# Editing a nanobody against a DUF3630 family protein

The target is a DUF3630 family protein from Colwelliaceae, possibly a single domain of it: MTIAETLKISTVELVNQTSLQITFVKGWYQEDIPLLTSLVLSLLKDHYLIETIQGADREYTRFKWQGDYFMLNFECYSESCWIENETKANIPLLNLIKQYIETT

The starting binder is a nanobody, numbered sequentially along its chain: QVQLVESGGGLVQAGGSLRLSCAASESLSGIFIAGWFRQAPGPEREFVATIRWSSGRTYYRNSVKGRFTISRDNAKNTVYLQMNNMKPEDTAVYYCAAMSSPFFGGPGSFDYWGQGTQVTVSS

Predicted starting complex, target first:
């Protein structure tokens, strides 16, 4: 399955040292979220997927990576996608995630 | 600086319709997303509908799908909310908002806000 051929990451930016914002080349809809999640997490070797939670305005996936816990968030009405650490501390691992995404 | 001014709020009977307008003080051609939020008595503002300015792509809160329609008029720098088959639970202050660039989610992504217009639906 070649999920990445139709959906590609365009930019990744660390904002306020707490949130890693991700944009995609093409606009996306709610039904694309599972594919986009797979795209992003496949770049993070040895991640452990914990759960996917669908809230009123957001859908997010909790995952463990490199000993810490993160959330990958999608929000359709703003076309937003971001990763944040669950503790909301400024964590050097968000920069490492950024580097992993950028080296592909 | 973009200033947003809402109009068209008021009192309507359940099952009725209202049309809100949001006029911008300058061109919205540089805006990423425009939309409507509402706040009933309570702590939080909730999204109602958004429209991507460049393409016209829309997204709606589930409870208003099929009843509300967001649209824009690029030439008039105006965004509209047509509200049909209104229900008492639609009673709220409605806010126009605009998001100037891709940003993180929630109302905090929206840089510009109107002052709000009261909509009241009587049963």
């Amino acid at each position: 399955m070649t999920i990445a051929e139709t959906l590609k990451i365009s930019t990744v930016e660390l904002v306020n040292q707490t949130s890693l914002q991700i944009t995609f080349v093409k606009g996306w809809y709610q039904e694309d979220i599972p594919l986009l999640t797979s795209l992003v997490l496949s770049l993070l070797k040895d991640h452990y997927l914990i759960e996917t939670i669908q809230g009123a305005d957001r859908e997010y996936t909790r995952f463990k990576w490199q000993g810490d816990y993160f959330m990958l968030n999608f929000e359709c009405y703003s076309e937003s996608c971001w990763i944040e650490n669950e503790t909301k501390a400024n964590i050097p691992l968000l920069n490492l995630i950024k580097q992993y995404i950028e080296t592909t | 600086q973009v200033q947003l001014v809402e109009s068209g709020g008021g009192l309507v009977q359940a099952g009725g319709s209202l049309r809100l307008s949001c006029a911008a003080s300058e061109s919205l051609s540089g805006i990423f997303i425009a939309g409507w939020f509402r706040q009933a008595p309570g702590p939080e503002r909730e999204f109602v509908a958004t429209i991507r300015w460049s393409s016209g792509r829309t997204y709606y809160r589930n409870s208003v799908k099929g009843r509300f329609t967001i649209s824009r008029d690029n030439a008039k720098n105006t965004v509209y909310l047509q509200m049909n088959n209104m229900k008492p639970e639609d009673t709220a202050v409605y806010y126009c908002a605009a998001m100037s660039s891709p940003f993180f989610g929630g109302p905090g992504s929206f840089d510009y806000w109107g002052q709000g217009t009261q909509v009241t639906v009587s049963s």

Every structure and binding outcome here is predicted by computation, and none has been measured.

## 1. p.Phe104Gly

The first candidate removes the aromatic ring of binder Phe104, a CDR3 residue that only grazes target Val15. Computed binding is essentially unchanged, so the starting design remains the current lead. Gly104 brushes target Gln21, and the neighboring Phe103 now rests against that same residue. The ring at 104 appears to contribute little here.

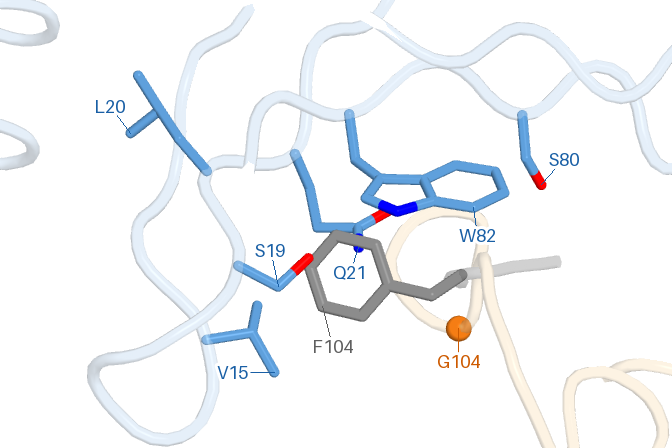
The p.Phe104Gly edit near target Val15, Gln21, Ser80 and Trp82, with the old side chain gray, the new one orange and target residues blue. Dashes in these pictures mark polar contacts in a single prediction; the description keeps to bonds found in a majority of the models.

## 2. p.Gly105Asn

Binder Gly105, also in CDR3, has no lasting contact with the target. With asparagine in its place the candidate ranks higher and becomes the current lead.

Asn105 itself only skims target Asn16. Elsewhere in the loop, Phe103 and Pro107 settle against target Gln21, and the Gly108 backbone hydrogen-bonds to target Ser80. Asparagine allows fewer backbone shapes than glycine, so it may help by steadying CDR3 against the target's strands.

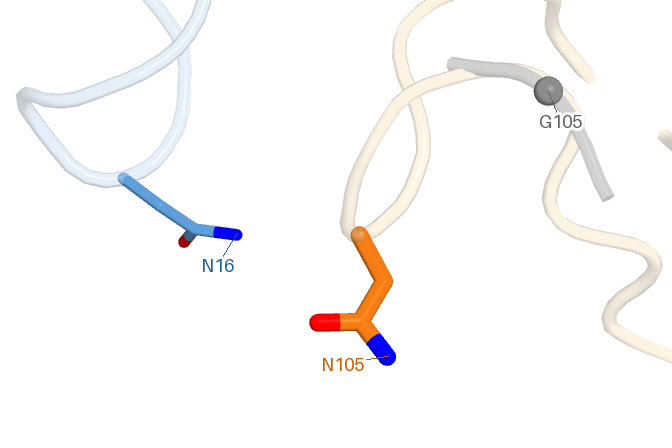
The p.Gly105Asn edit beside target Asn16.

## 3. p.Phe104Gly

This edit returns, now alongside Asn105, in a lead whose Phe104 makes no consistent target contact. The candidate is less likely to bind, by the model, and is set aside.

The Gly104 backbone hydrogen-bonds to target Gln21 and Ser80, but Pro107 leaves target Gln21 and Trp82, and Gly108 loses its bond to Ser80. The loop seems to trade one set of contacts for a poorer one. An edit that is neutral in one sequence can be costly in another.

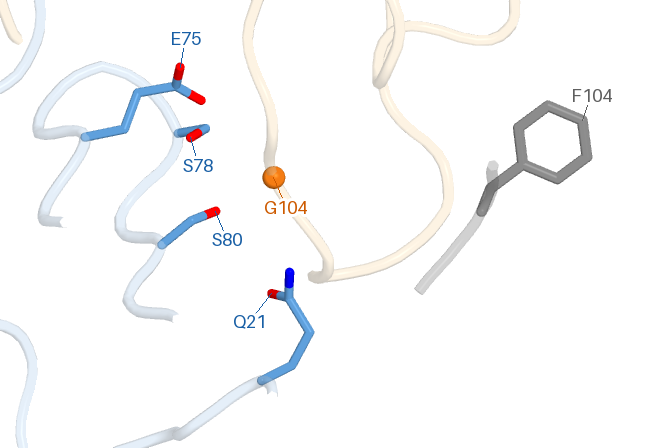
The p.Phe104Gly edit with target Gln21, Glu75, Ser78 and Ser80.

## 4. p.Pro107Phe

Phenylalanine replaces binder Pro107, which lies against Gln21 and Trp82 on the target's strands. Computed binding drops sharply, and proline stays. Phe107 finds no stable partner, and the bond from Gly108 to target Ser80 disappears. Proline's ring restrains the backbone, a job that a larger hydrophobic side chain probably cannot take over.

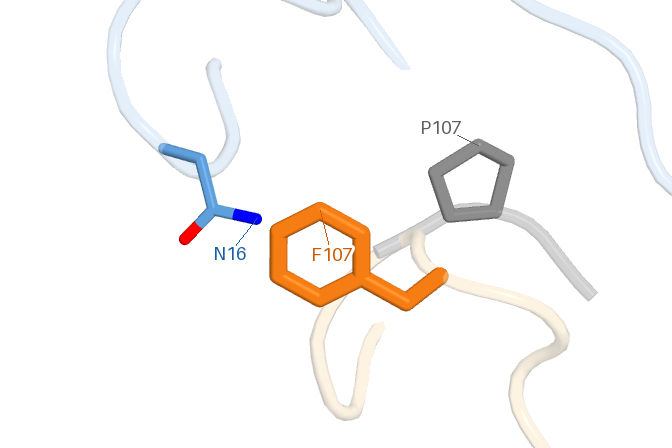
The p.Pro107Phe edit near target Asn16.

## 5. p.Gly108Asp

Binder Gly108 reaches target Ser80 through a backbone hydrogen bond. Changing it to aspartate is computed to be strongly unfavorable, and the edit is dropped. Asp108 does not engage the target, and Pro107 loses hold of target Gln21. The close approach may require glycine's small size, and a negative charge may be unwelcome on a face carrying several acidic residues.

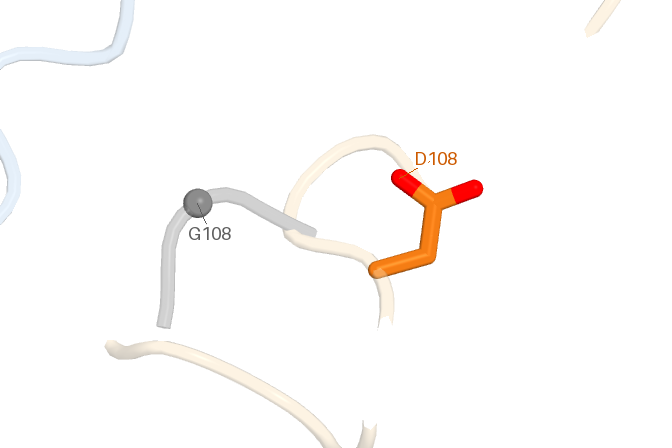
The p.Gly108Asp edit, with no target residue close enough to be drawn.

## 6. p.Ser55Gly/p.Asn105Gly

Glycine replaces both binder Ser55, a CDR2 residue with no regular target contact, and Asn105, which skims target Asn16. The pair ranks lower than the current lead.

Gly55 remains unengaged, while Gly105 lightly touches target Gln21, Ser80 and Trp82. The Pro107 contacts and the Gly108 hydrogen bond are lost. Undoing the earlier gain at 105 is a plausible cause, although the effect of Gly55 cannot be separated.

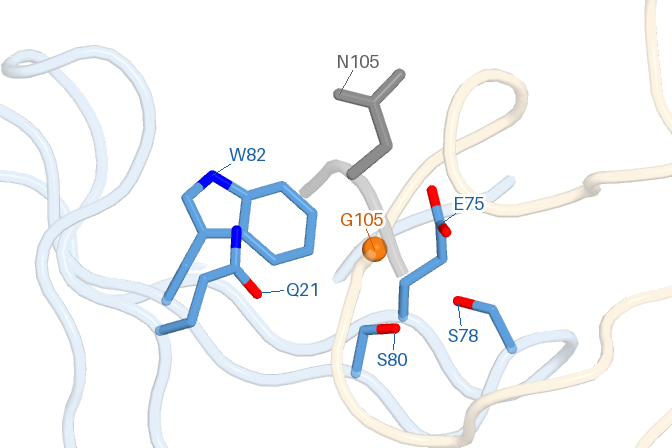
The p.Asn105Gly edit with target Gln21, Glu75, Ser78, Ser80 and Trp82.

## 7. p.Pro107Glu

Binder Pro107, resting on target Gln21 and Trp82, becomes glutamate. Computed binding goes down, and the lead is unchanged.

Glu107 makes no lasting contact. The Phe104 backbone gains a hydrogen bond to target Gln21, but Pro102 leaves target Thr23 and Gly108 releases Ser80. Aromatic and acidic replacements both disturb the loop, which supports a role for proline in shaping it.

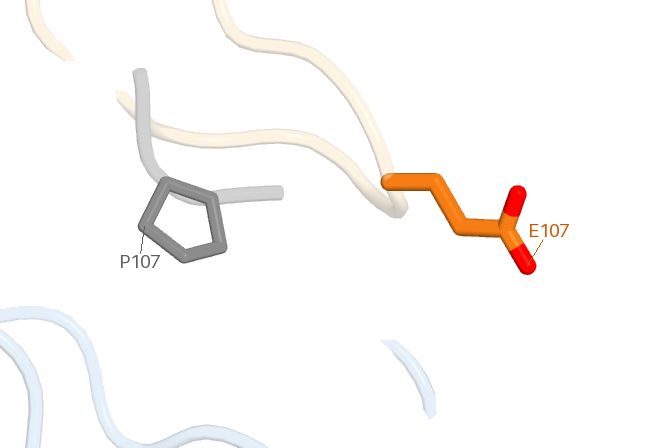
The p.Pro107Glu edit, with no target residue near enough to appear.

## 8. p.Met99Ser

At the base of CDR3, binder Met99 leans on Ser78 in a short helix of the target. With serine there, the candidate is far less likely to bind, by the model, and is discarded. The complex has no reliable predicted arrangement, so new contacts cannot be read. Serine may simply be too short to fill the space beside Ser78.

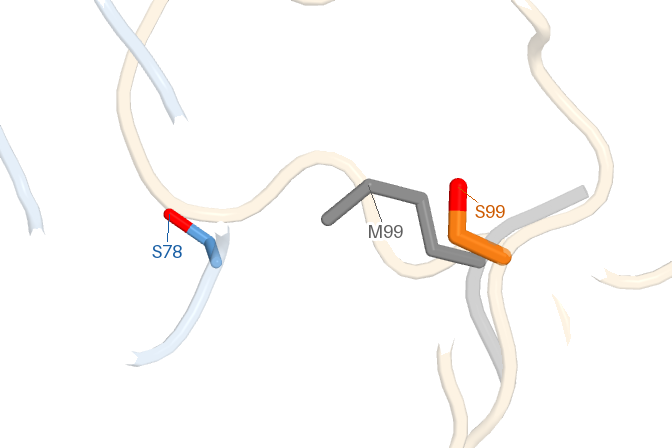
The p.Met99Ser variant laid onto the earlier design's pose, beside target Ser78.

## 9. p.Met99Lys/p.Phe104Gly

Lysine replaces binder Met99, the partner of target Ser78, while the unengaged Phe104 becomes glycine. Computed binding rises greatly, and this candidate becomes the current lead.

Lys99 still lies against Ser78 and adds a hydrogen bond to its backbone, as suits a long side chain with an amino tip. CDR3 also finds different contacts: the backbones of Gly104 and Gly106 bond to target Gln21 and Glu75 respectively, and Asn105 rests on target Trp82. The earlier Pro107 and Gly108 contacts are given up.

Gly104 alone was unfavorable in the same background, so the gain appears to need Lys99. Whether lysine would suffice by itself is untested.

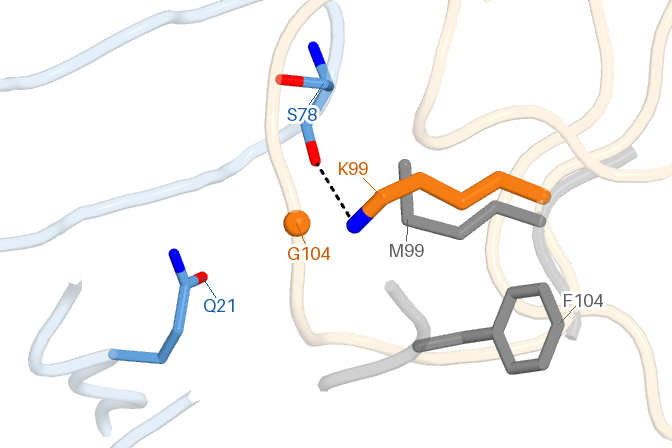
The p.Met99Lys/p.Phe104Gly edits with target Gln21 and Ser78.

## 10. p.Arg52Asp/p.Gly106Ala

Binder Arg52 in CDR2 forms a salt bridge with target Glu79, and the Gly106 backbone bonds to target Glu75. Replacing them with aspartate and alanine ranks far lower, so both are retained.

The model cannot place this binder with confidence. Asp52 would set a negative charge opposite Glu79, and the methyl group of Ala106 could crowd the approach to Glu75. Either or both may be responsible.

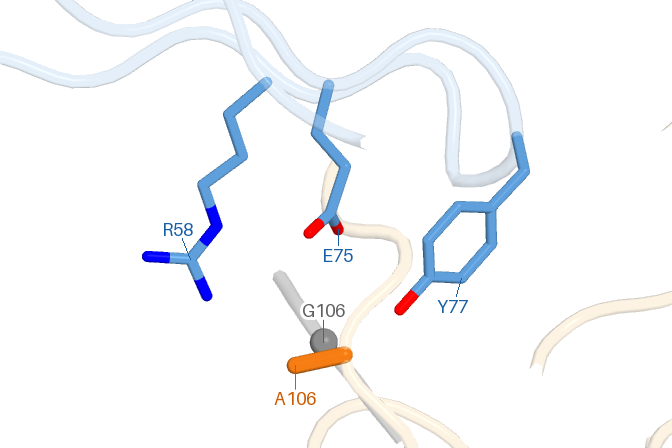
The p.Gly106Ala edit laid onto the earlier design's pose, with target Arg58, Glu75 and Tyr77.

## 11. p.Gly104Lys

Lysine is introduced at binder Gly104, whose backbone bonds to target Gln21. The edit is computed to be highly unfavorable and is not kept.

Lys104 merely brushes Gln21. Farther away, binder Arg57 loses a hydrogen bond to target Tyr29, and Lys99 no longer nestles against Ser78. The present loop shape seems to rely on glycine's compactness or flexibility at 104.

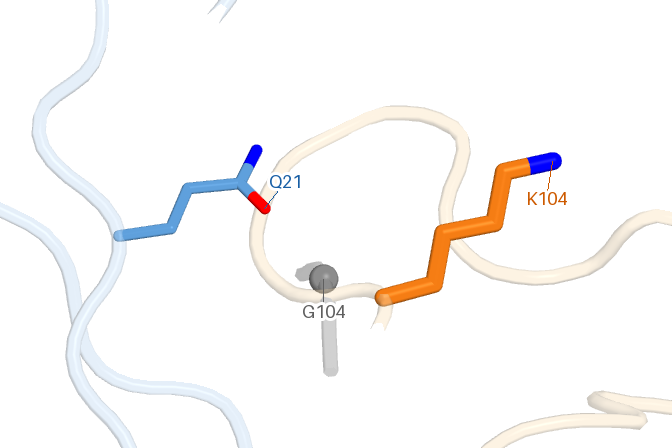
The p.Gly104Lys edit beside target Gln21.

## 12. p.Tyr59Gly

In CDR2, binder Tyr59 covers Cys76 and Tyr77 of the target's helix. Cutting it back to glycine makes binding less likely, by the model, so tyrosine stays. Gly59 reaches neither residue, and no other contact is seen to change. The cost probably comes from losing the surface that the ring buried.

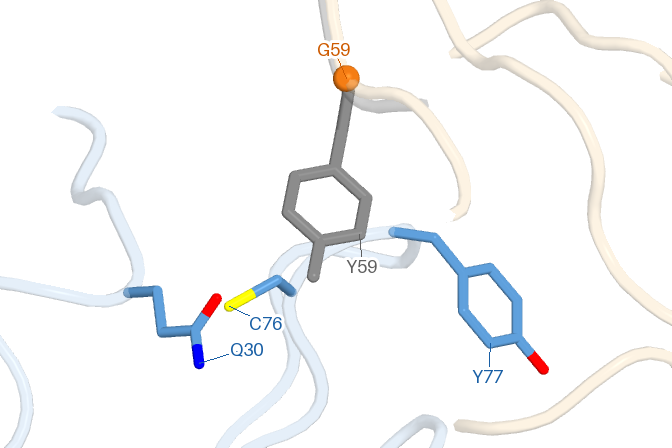
The p.Tyr59Gly edit with target Gln30, Cys76 and Tyr77.

## 13. p.Gly104Arg/p.Asn105Gly

Arginine replaces binder Gly104, bonded to target Gln21, and glycine replaces Asn105, which rests on target Trp82. Computed binding falls steeply, and the lead stands.

New contacts do form. The Arg104 backbone bonds to target Ser80 and the Gly105 backbone to Gln21. Binder Lys99 also bonds to Ser80, Phe103 meets target Thr11, and Arg61 makes a salt bridge with target Asp57. However, Lys99 loses its packing with Ser78, and Gly106 its bond to Glu75. These may matter more than the gains, though neither edit can be blamed alone.

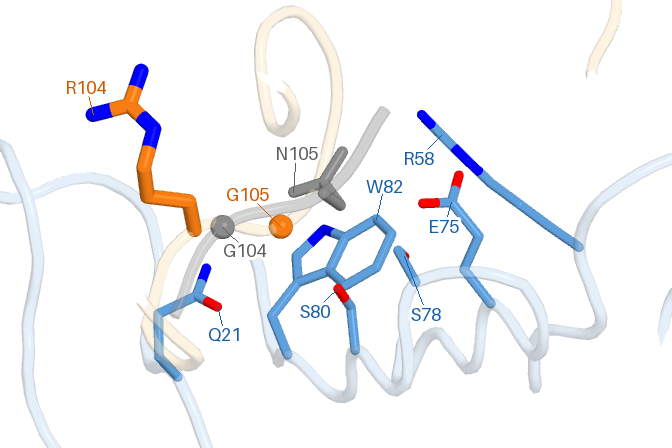
The p.Gly104Arg/p.Asn105Gly edits with target Gln21, Glu75, Ser78, Ser80 and Trp82.

## 14. p.Ser109Gln

Binder Ser109, late in CDR3, makes only glancing contact with target Ser78. The glutamine candidate ranks much lower and is set aside.

Gln109 has no stable partner, and the binder sits differently on the target. Phe103 meets target Thr11, the Asn105 backbone bonds to Asn16, and Pro107 lies on Ser19. The contacts of binder residues 104 to 106 with Gln21, Trp82 and Glu75 all vanish. A larger side chain may not fit at 109 without displacing the loop.

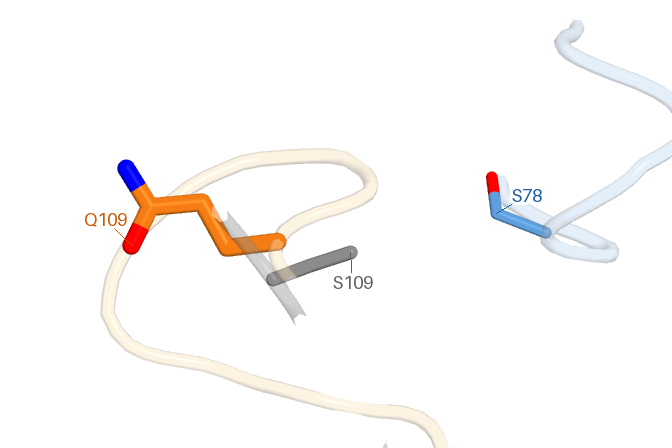
The p.Ser109Gln edit beside target Ser78.

## 15. p.Ser55Thr/p.Phe103Pro

Threonine replaces the unengaged binder Ser55, and proline replaces Phe103, which spreads across Glu13, Gln21 and Thr23 on the target's strands. Together they are computed to be very unfavorable, and neither is carried forward.

Thr55 stays out of contact, and Pro103 only grazes Gln21. Losing the broad ring, or constraining the backbone with proline, is the likelier explanation, but the edits are not tested separately.

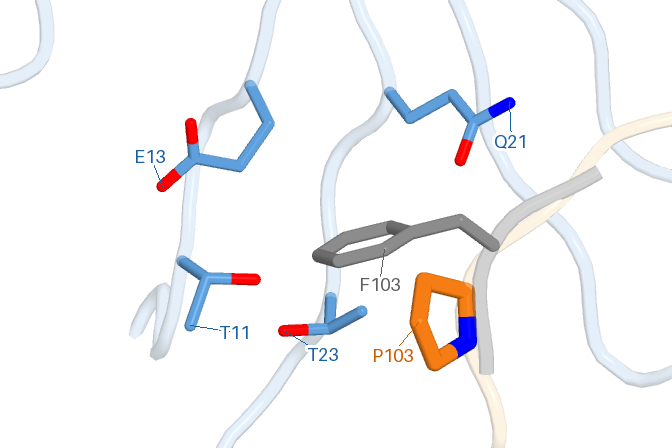
The p.Phe103Pro edit with target Thr11, Glu13, Gln21 and Thr23.

## 16. p.Ser109Thr

This edit adds a methyl group to binder Ser109, at the edge of target Ser78. Computed binding declines, so serine remains. Thr109 makes no consistent contact, and binder Arg57 loses its bond to target Tyr29. The contacts do not explain that distant change, but both replacements at 109 suggest limited room.

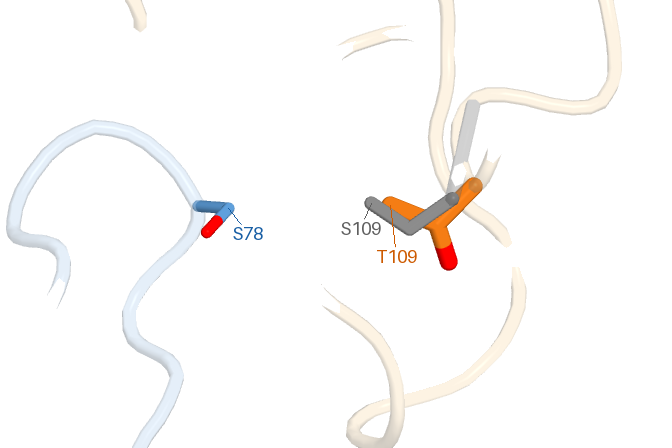
The p.Ser109Thr edit beside target Ser78.

## 17. p.Phe32Asn/p.Ile33Asn

In CDR1, binder Phe32 lies against target Glu79, and Ile33 against Ser78 and Glu79. With both changed to asparagine, the candidate ranks lower and is not adopted. The new side chains keep only faint contact with the same partners. Although this patch is polar, it seems better served by hydrophobic bulk at one or both positions.

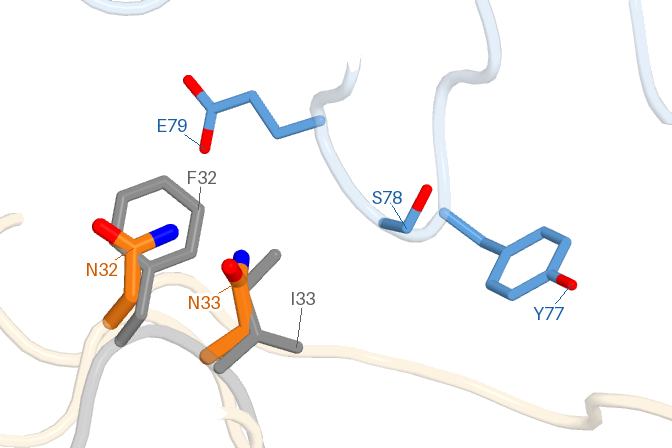
The p.Phe32Asn/p.Ile33Asn edits with target Tyr77, Ser78 and Glu79.

## 18. p.Phe103Ser/p.Asn105Val

Serine replaces binder Phe103, which covers target Glu13, Gln21 and Thr23, and valine replaces Asn105 against target Trp82. By the model, this candidate is much less likely to bind, and the lead holds.

Val105 preserves the Trp82 contact, but Ser103 only skims Glu13 and Gln21. Binder Arg61 gains a salt bridge to target Asp57 and the Gly104 backbone bonds to Ser80, while Lys99 loses its packing with Ser78. The missing ring is again a plausible cause, though valine may contribute.

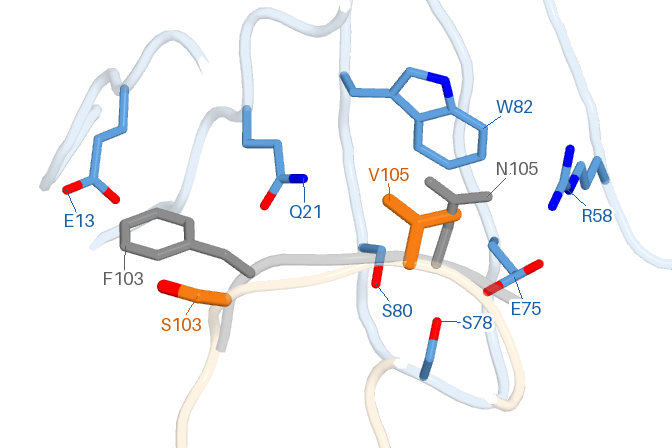
The p.Phe103Ser/p.Asn105Val edits with target Glu13, Gln21, Ser78, Ser80 and Trp82.

## What the predictions favor

The best design is candidate 9, carrying p.Met99Lys/p.Phe104Gly/p.Gly105Asn. Its computed binding is far above that of the start, and its interface is predicted with moderate confidence.

Its sequence is: QVQLVESGGGLVQAGGSLRLSCAASESLSGIFIAGWFRQAPGPEREFVATIRWSSGRTYYRNSVKGRFTISRDNAKNTVYLQMNNMKPEDTAVYYCAAKSSPFGNGPGSFDYWGQGTQVTVSS

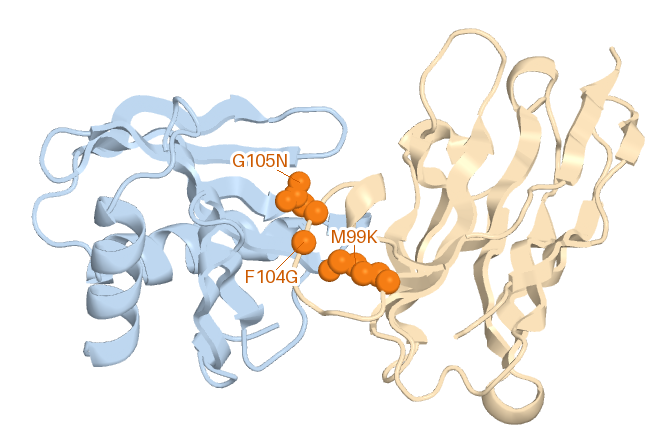
The whole final complex, with the target pale blue, the binder pale orange and the side chains that differ from the start as orange spheres.

Around the target's Cys76 to Glu79 stretch, the predictions favor aromatic and hydrophobic cover. Binder Tyr59 lies over Cys76 and Tyr77, and Phe32 and Ile33 over Ser78 and Glu79. Binder Phe37, Phe47, Thr50 and Phe110 also surround Tyr77, and Arg57 bonds to target Tyr29, although these positions were never varied. Position 99 appears to need a long side chain, with lysine, paired with Gly104, bonding to the Ser78 backbone. A positive residue at 52 complements target Glu79.

On the target's strands, the predictions favor a broad ring at binder position 103 over Glu13, Gln21 and Thr23, and asparagine at 105 against Trp82. Glycines at 104 and 106 bring their backbones close to Gln21 and Glu75.

The edits to avoid are those that shorten residue 99, remove the ring at 59, enlarge Ser109 or put a long basic side chain at 104. Evidence from paired edits also argues against an acid at 52 and against smaller residues at 103. Pro107 and Gly108 resisted replacement in an earlier lead and are best kept. New hydrogen bonds or salt bridges are no assurance of better predicted binding when they come at the expense of the loop's existing fit.